# Designing a minibinder against a DUF4065 domain-containing protein

Target, a DUF4065 domain-containing protein from Bifidobacterium: MHALTIANMLISVPQQDLYLTNMKINKLVYFAQVECLRTHGHKLFDEPIQAWEYGPVEPSVYTAFRKYGSDRITAPAMSEDHDQANSLADLQEAKDVVQRVVDLYGPLAAFELMDYSHRNGSAWKAVYQPHKNNEITEKAILSSHDGIDHPDLRRTLAGGVRAVNERFPNALKLLKDS

Starting binder: MSEEEERRMMEKDLAHTIKRALIRALGLSESEVKVVVDGIGVEEPHFRVTVTYDGRVVRLERR

Folding the sequences together gives this model.
Amino acid sequence: MHALTIANMLISVPQQDLYLTNMKINKLVYFAQVECLRTHGHKLFDEPIQAWEYGPVEPSVYTAFRKYGSDRITAPAMSEDHDQANSLADLQEAKDVVQRVVDLYGPLAAFELMDYSHRNGSAWKAVYQPHKNNEITEKAILSSHDGIDHPDLRRTLAGGVRAVNERFPNALKLLKDS
Amino acid sequence: MSEEEERRMMEKDLAHTIKRALIRALGLSESEVKVVVDGIGVEEPHFRVTVTYDGRVVRLERR
């Protein structure tokens, strides 16, 4: 399975109103590798994940979606070397991991995923050095807290909306009513 | 890869997330609200949010 295949599966998940950007999809691809290691005991893909300043990145995924800049990704990336040798069992396993990642991490913005990936005890924190793009290896992941705990979706999702509501109690409603 | 490019992309991602949450929570249209995020810090995560609605501006900082 290739990392870009996992990214394309994340883009194609029905039911979830995911707002995916290049930054966010790279974090979710990282956490797909983490969750596969924790739940199935093996890597989901072999492409190396790198520790960048703003969190984990898989460079082939980053490059495939660079054309969007900071905009929402609207379509899967084309691949001429699609891995067509994947078994139905491997495809089903990847779909289950992708759904797990959407459930556990999908509601968070890229900033929140970056912040979570930077926490004490994370694999990113163990390997990160400025400007080095060090690999976040399977060993680094398994020696870390990544995939053992998960981000708190309720606290993080409510923060931005609550802050605005606290500053604008009824102000926008009053403008509409006048 | 440029850290400036990463920071800019992260700021826009967060701005889109906040804007969508405001639209849903307050029943606004997308054209009524502009959200800008800047000042993202990675060592101590923080950012500033500027919300513009009908010519009114509010600035917030989160740590």

All structures and binding outcomes here are computational predictions, and none has been measured.

Round 1. The starting binder, our reference, receives Glu6 to Arg, Leu22 to Pro and Val58 to Ile. The original residues pack, respectively, against target Trp52 and Tyr54, Val164, and Phe168. Predicted binding falls far below the reference, and no reliable pose emerges. Proline may disrupt the binder's first helix, but three simultaneous replacements leave the cause open.

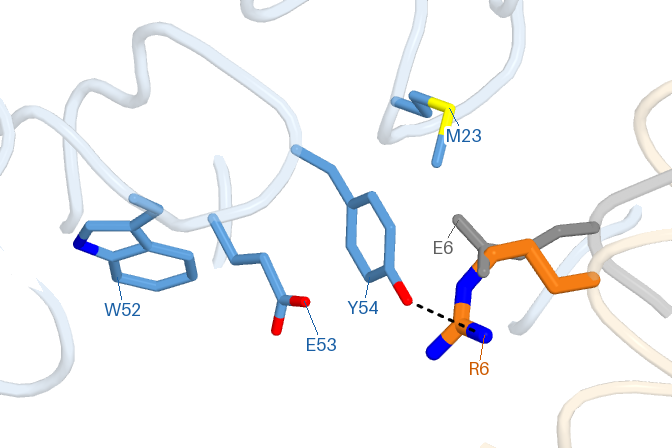
Glu6 to Arg near target Trp52, Glu53 and Tyr54, with the old side chain gray, the new one orange and target residues blue. In every panel, a dashed line is a polar contact in that particular model; the text goes by what most predictions agree on, which may be fewer bonds.

Round 2. Binder Ile40 to Arg, Val51 to Lys and Val58 to Ile alter the strands. Ile40 rests on target Phe111, and both valines on Phe168. The set is expected to lower affinity sharply, with no dependable placement on the target. Putting charges into these nonpolar contacts is a plausible cause.

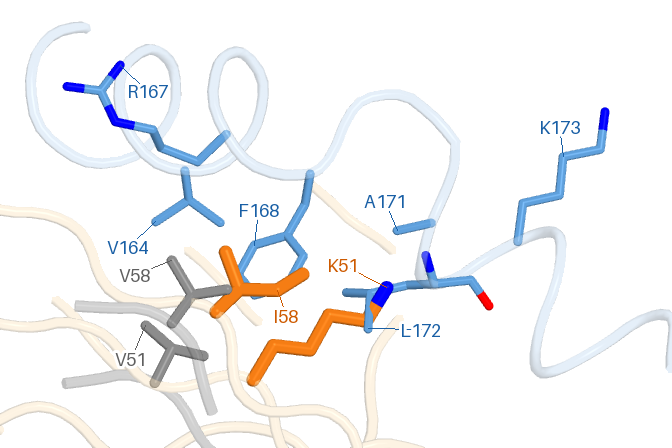
Val58 to Ile and Val51 to Lys, laid onto the reference pose, near target Val164, Arg167, Phe168 and Leu172.

Round 3. Next come binder Arg20 to Ile, Ala21 to Val and Pro45 to Leu. Arg20 lies against target Tyr19, Ala21 grazes Val161, and loop residue Pro45 meets Phe111 and Asp115. Predicted affinity diminishes. The pose shifts: Val21 gains packing on target Leu157 and Val161, but Ile20 has no lasting contact and Leu45 keeps only Phe111. The losses may outweigh the gain.

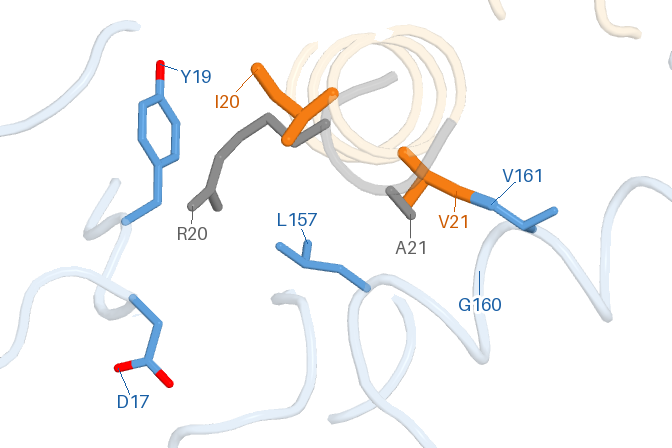
Ala21 to Val and Arg20 to Ile near target Tyr19, Leu157 and Val161.

Round 4. Binder His16 to Asn changes a helix residue that packs on target Tyr19. The variant is a better predicted binder and becomes the reference. Asn16 only brushes target Ser70 and Asp71. Elsewhere, backbone-involving hydrogen bonds form from binder Glu6, Met9 and Leu26 to target Tyr54, Ser70 and Lys176, respectively, while binder Asp13 loses its bond to target Ala110. The smaller side chain may let the helix settle differently.

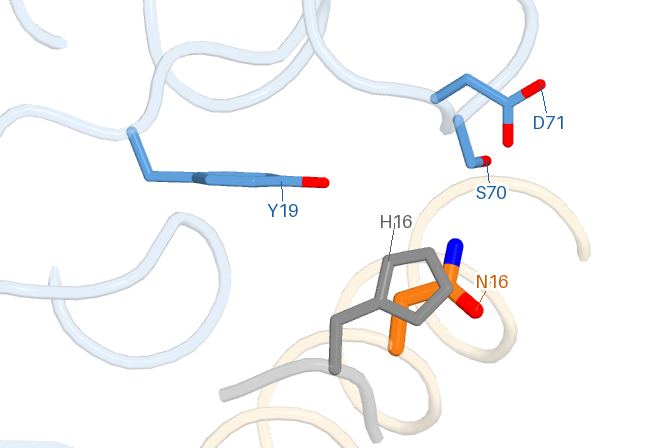
His16 to Asn near target Tyr19, Ser70 and Asp71.

Round 5. Binder Arg56 to Lys alters a strand residue touching Ser178, the target's last residue. The prediction places it about level with the reference, which stays. Lys56 keeps both the contact and the positive charge, suggesting that arginine offers nothing special here.

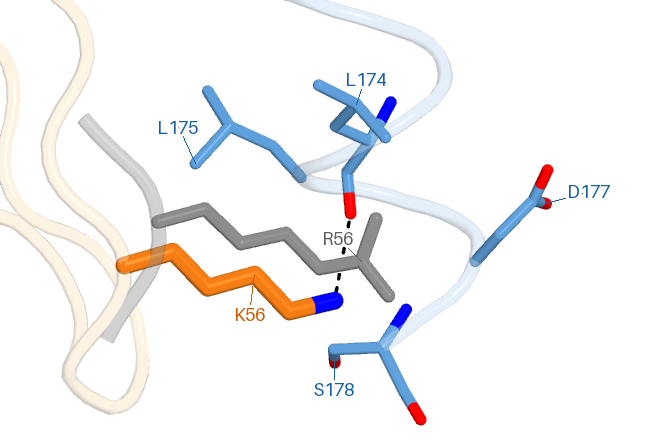
Arg56 to Lys near target Leu174, Asp177 and Ser178.

Round 6. Binder Val42 to Ser changes a loop residue that packs on target Glu53 and Tyr54 and hydrogen-bonds through its backbone to His118. This is expected to leave affinity about intact, and the reference stands. Ser42 preserves those contacts and adds a hydrogen bond to target Glu53, whose value may be offset by the cost of shedding water.

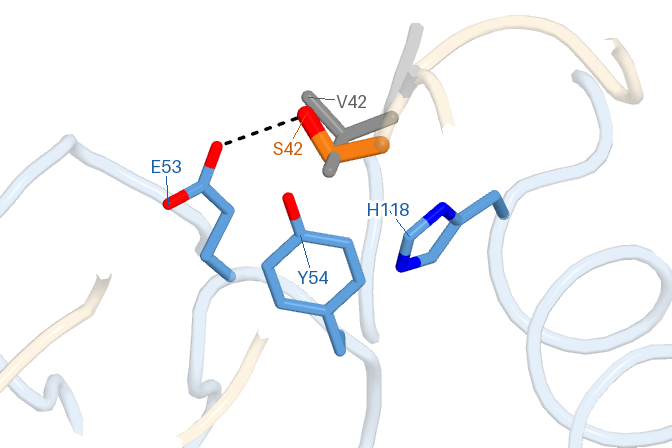
Val42 to Ser near target Glu53, Tyr54 and His118.

Round 7. Binder Met10 to Asn replaces a helix side chain nestled among target Met23, Tyr54, Ala110, Phe111 and Met114. Predicted affinity drops steeply, and the model finds no convincing pose. A short, polar amide probably cannot fill this largely hydrophobic pocket as methionine does.

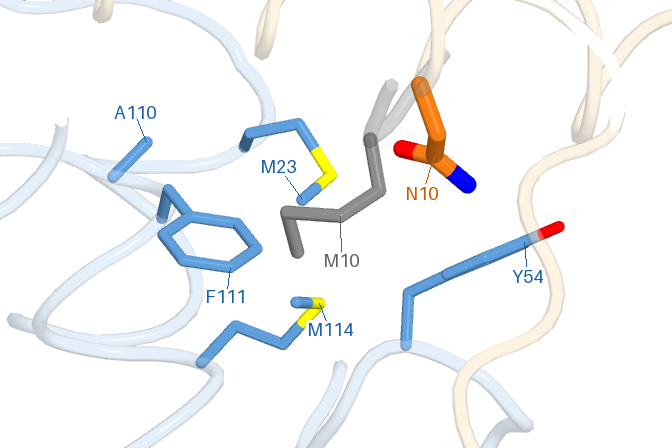
Met10 to Asn among target Met23, Tyr54, Ala110, Phe111 and Met114.

Round 8. Binder Glu61 to Tyr changes a loop residue with no persistent target contact. The variant is predicted to bind about as well as the reference and is not kept. Tyr61 also stays clear of the target, which probably explains the indifference.

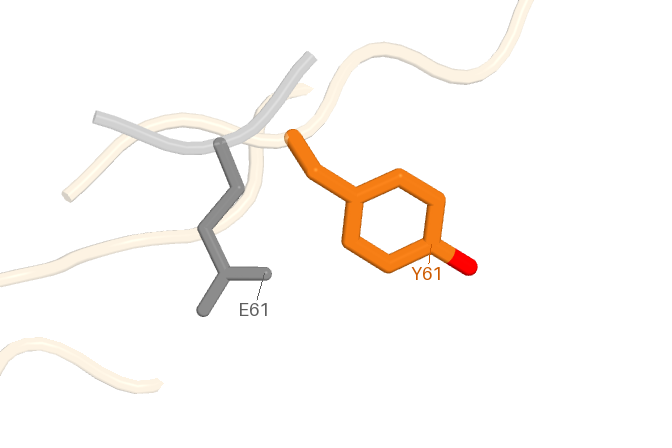
Glu61 to Tyr, with no target residue close enough to draw.

Round 9. The binder receives Glu6 to Tyr, Ile18 to Leu and Leu60 to Phe. Glu6 packs on target Trp52 and Tyr54 and bonds to the latter's backbone, Ile18 skims Leu157, and Leu60 rests on Val164. Computed binding is roughly level with the reference, which remains. Tyr6 spreads onto target Met23, Glu53 and Tyr62 but lacks the hydrogen bond. Leu18 packs on target Leu157, while Phe60 loses contact. Gains and losses may cancel.

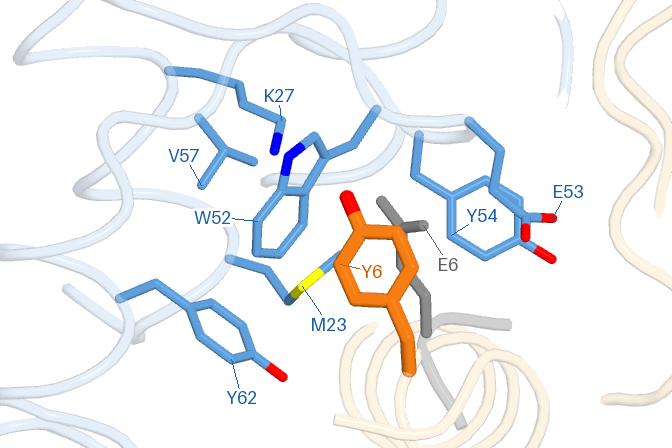
Glu6 to Tyr near target Met23, Trp52, Glu53, Tyr54 and Tyr62.

Round 10. Binder Leu22 to Ile changes a helix residue now packed against target Val161. Affinity is expected to stay about the same, so the reference holds. Ile22 makes only glancing contact with that valine, suggesting that snug packing here is dispensable.

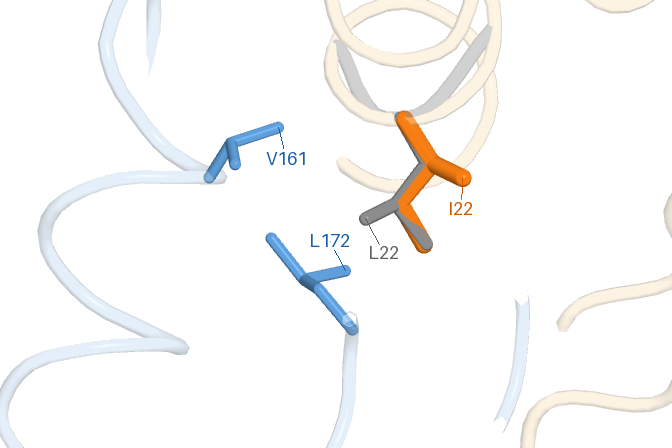
Leu22 to Ile near target Val161 and Leu172.

Round 11. Binder Leu14 to Arg, Asn16 to His and Leu22 to Phe all fall in the first helix. Leu14 packs on target Phe111, Asn16 brushes Ser70 and Asp71, and Leu22 meets Val161. Predicted affinity is greatly diminished, without a trustworthy pose. Restoring histidine undoes round 4, and a charge beside target Phe111 or extra bulk at binder position 22 could add to the damage.

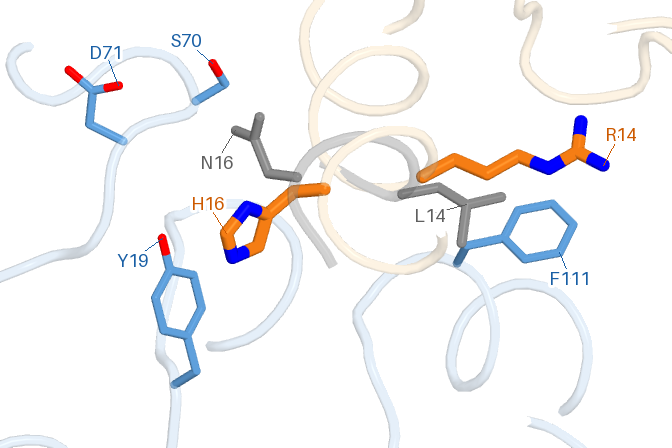
Leu14 to Arg and Asn16 to His near target Tyr19, Ser70, Asp71 and Phe111.

Round 12. We turn to binder Arg7 to Glu, Met10 to Tyr and Val51 to Phe. Arg7 lies on target Tyr54, Met10 occupies its pocket, and Val51 just reaches Leu175. The variant is a far worse predicted binder, with no credible pose. A rigid tyrosine may fit the pocket poorly, and Glu7 may repel target Glu53, though neither effect is isolated.

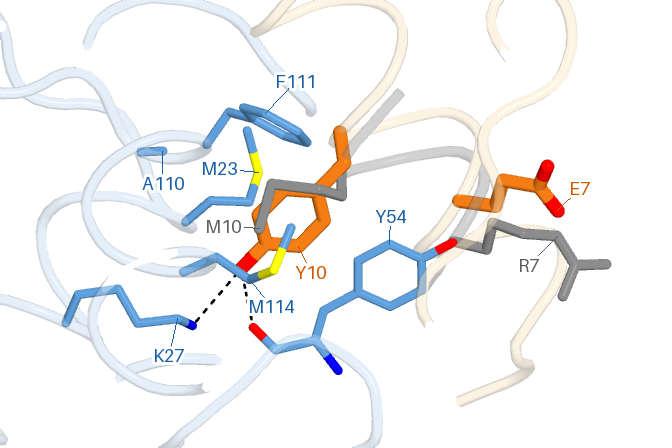
Met10 to Tyr and Arg7 to Glu near target Met23, Tyr54, Phe111 and Met114.

Round 13. The binder receives Glu5 to Arg, Asp13 to Leu and Arg20 to Gln. Glu5 forms a salt bridge with target Arg66, Asp13 hydrogen-bonds to Thr21, and Arg20 packs on Tyr19. Modelled binding lies far below the reference, and the placement is uncertain. Arg5 would face a like charge and leucine's side chain cannot hydrogen-bond, so either could contribute.

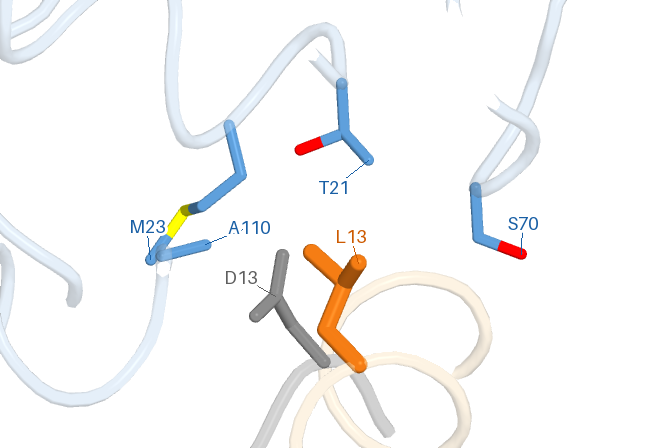
Asp13 to Leu near target Thr21, Met23, Ser70 and Ala110.

Round 14. Binder Glu5 to Leu, Glu6 to Lys and Leu26 to Phe change both ends of the helix. Glu5 pairs with target Arg66, Glu6 meets Trp52 and Tyr54, and Leu26 packs on Leu172 and bonds through its backbone to Lys176. The set is expected to weaken binding severely, and no reliable pose results. As in round 1, binder position 6 turns positive, a possible but unproven liability.

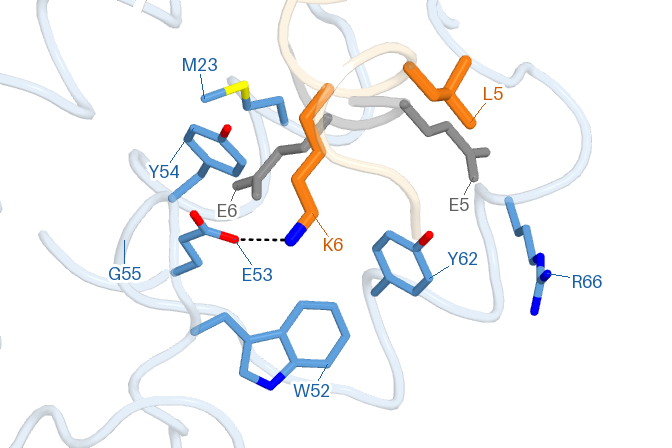
Glu6 to Lys and Glu5 to Leu near target Trp52, Tyr54, Tyr62 and Arg66.

Round 15. Binder Met10 to Ala shortens the side chain lying among target Met23, Tyr54, Ala110, Phe111 and Met114. Predicted affinity falls heavily. Ala10 still touches target Met23 and Tyr54 but no longer reaches the others. Together with the asparagine and tyrosine variants, this suggests that the pocket needs length and flexibility as well as nonpolar character.

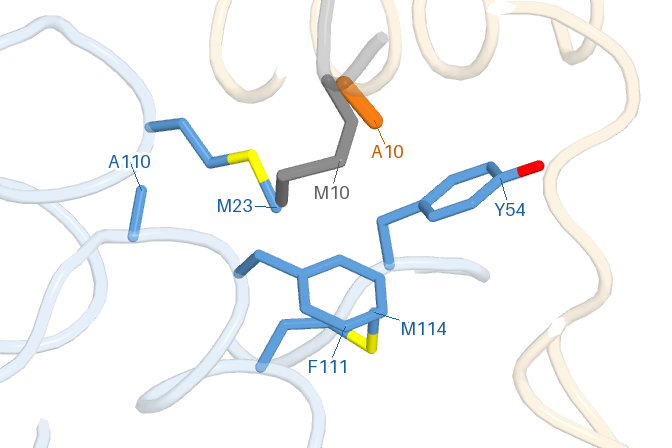
Met10 to Ala among target Met23, Tyr54, Ala110, Phe111 and Met114.

Round 16. The binder receives Glu6 to Gln, Gly39 to Ile and Asp54 to Asn. Glu6 contacts target Trp52 and Tyr54, Gly39 has no regular partner, and binder Asp54 grazes target Ser178. The variant is predicted to bind better and becomes the reference, carrying all three replacements. In a shifted pose, Gln6 retains its position's contacts and adds hydrogen bonds to the side chain and backbone of target Glu53. Ile39 packs on target Tyr54 and Phe111, while Asn54 sits free. A neutral donor beside an acid and extra nonpolar packing could both help, but the credit cannot be divided.

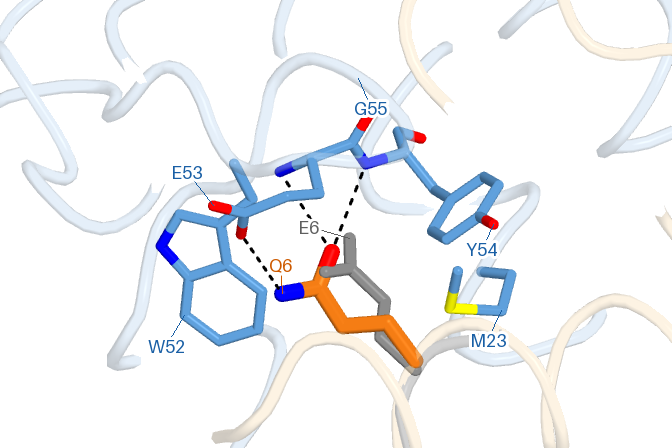
Glu6 to Gln near target Trp52, Glu53 and Tyr54.

Round 17. The binder receives Glu3 to Asp, Val42 to Ser and Arg62 to Tyr. Glu3 sits against the like-charged target Glu53, Val42 packs on Glu53 and bonds through its backbone to His118, and Arg62 skims Arg167. Predicted binding falls below the reference. Asp3 gains a hydrogen bond to target His131, but Ser42 loses the His118 bond and Tyr62 only grazes Gly160. Binder Gln6 also loses its bonds to target Glu53, and Ile39 leaves Tyr54, which may explain the decline. Ser42 alone was tolerated in round 6, so background or accompanying replacements probably matter.

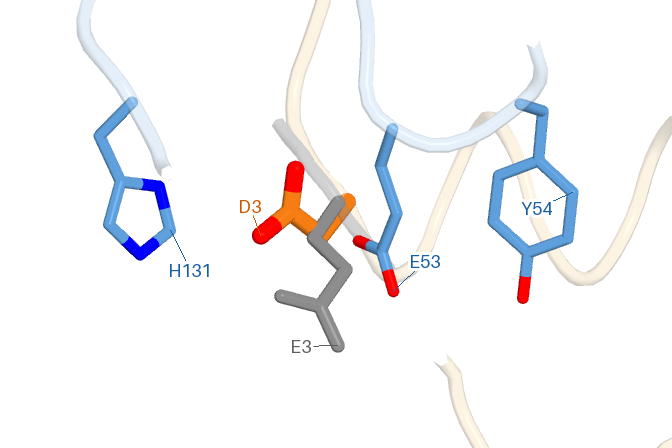
Glu3 to Asp near target Glu53, Tyr54 and His131.

The best design is that of round 16, carrying Glu6 to Gln, His16 to Asn, Gly39 to Ile and Asp54 to Asn. It is predicted to bind far better than the starting binder, with a confidently modelled interface.

Final binder: MSEEEQRRMMEKDLANTIKRALIRALGLSESEVKVVVDIIGVEEPHFRVTVTYNGRVVRLERR

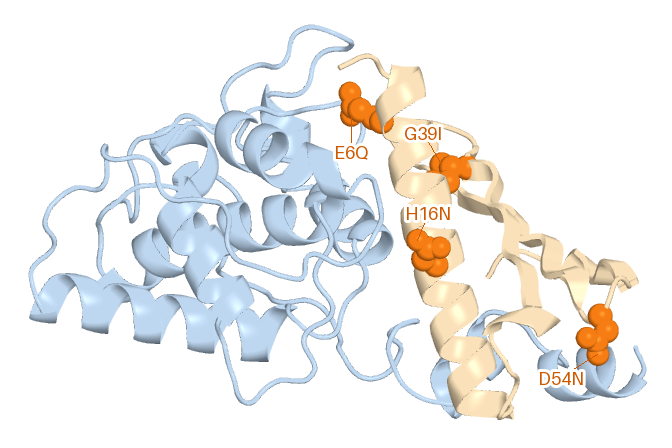
The final complex, with the target pale blue, the binder pale orange and side chains that differ from the start shown as orange spheres.

The predictions favor a hydrophobic core around target Phe111. The clearest requirement is a long, flexible, nonpolar side chain at binder position 10, where methionine reaches target Met23, Ala110, Phe111 and Met114. Binder Leu14, Ile39, Pro45 and Phe47 also surround that phenylalanine. A second nonpolar patch sets binder Ile18, Phe47, Val49 and Leu60 against target Phe168, and binder Leu26 against target Leu172 and Leu175.

Around this core, the predictions favor asparagine over histidine at binder position 16. On evidence from combined replacements, they also favor a neutral hydrogen-bonding Gln6 facing target Glu53 and Tyr54, Asp13 paired with target Thr21, and Arg20 on target Tyr19. Binder positions 56 and 61 tolerate the changes tried. The firmest thing to avoid is shortening Met10 or making it polar. More tentatively, avoid charges in the nonpolar patches, a positive side chain at binder position 6, and proline within the helix.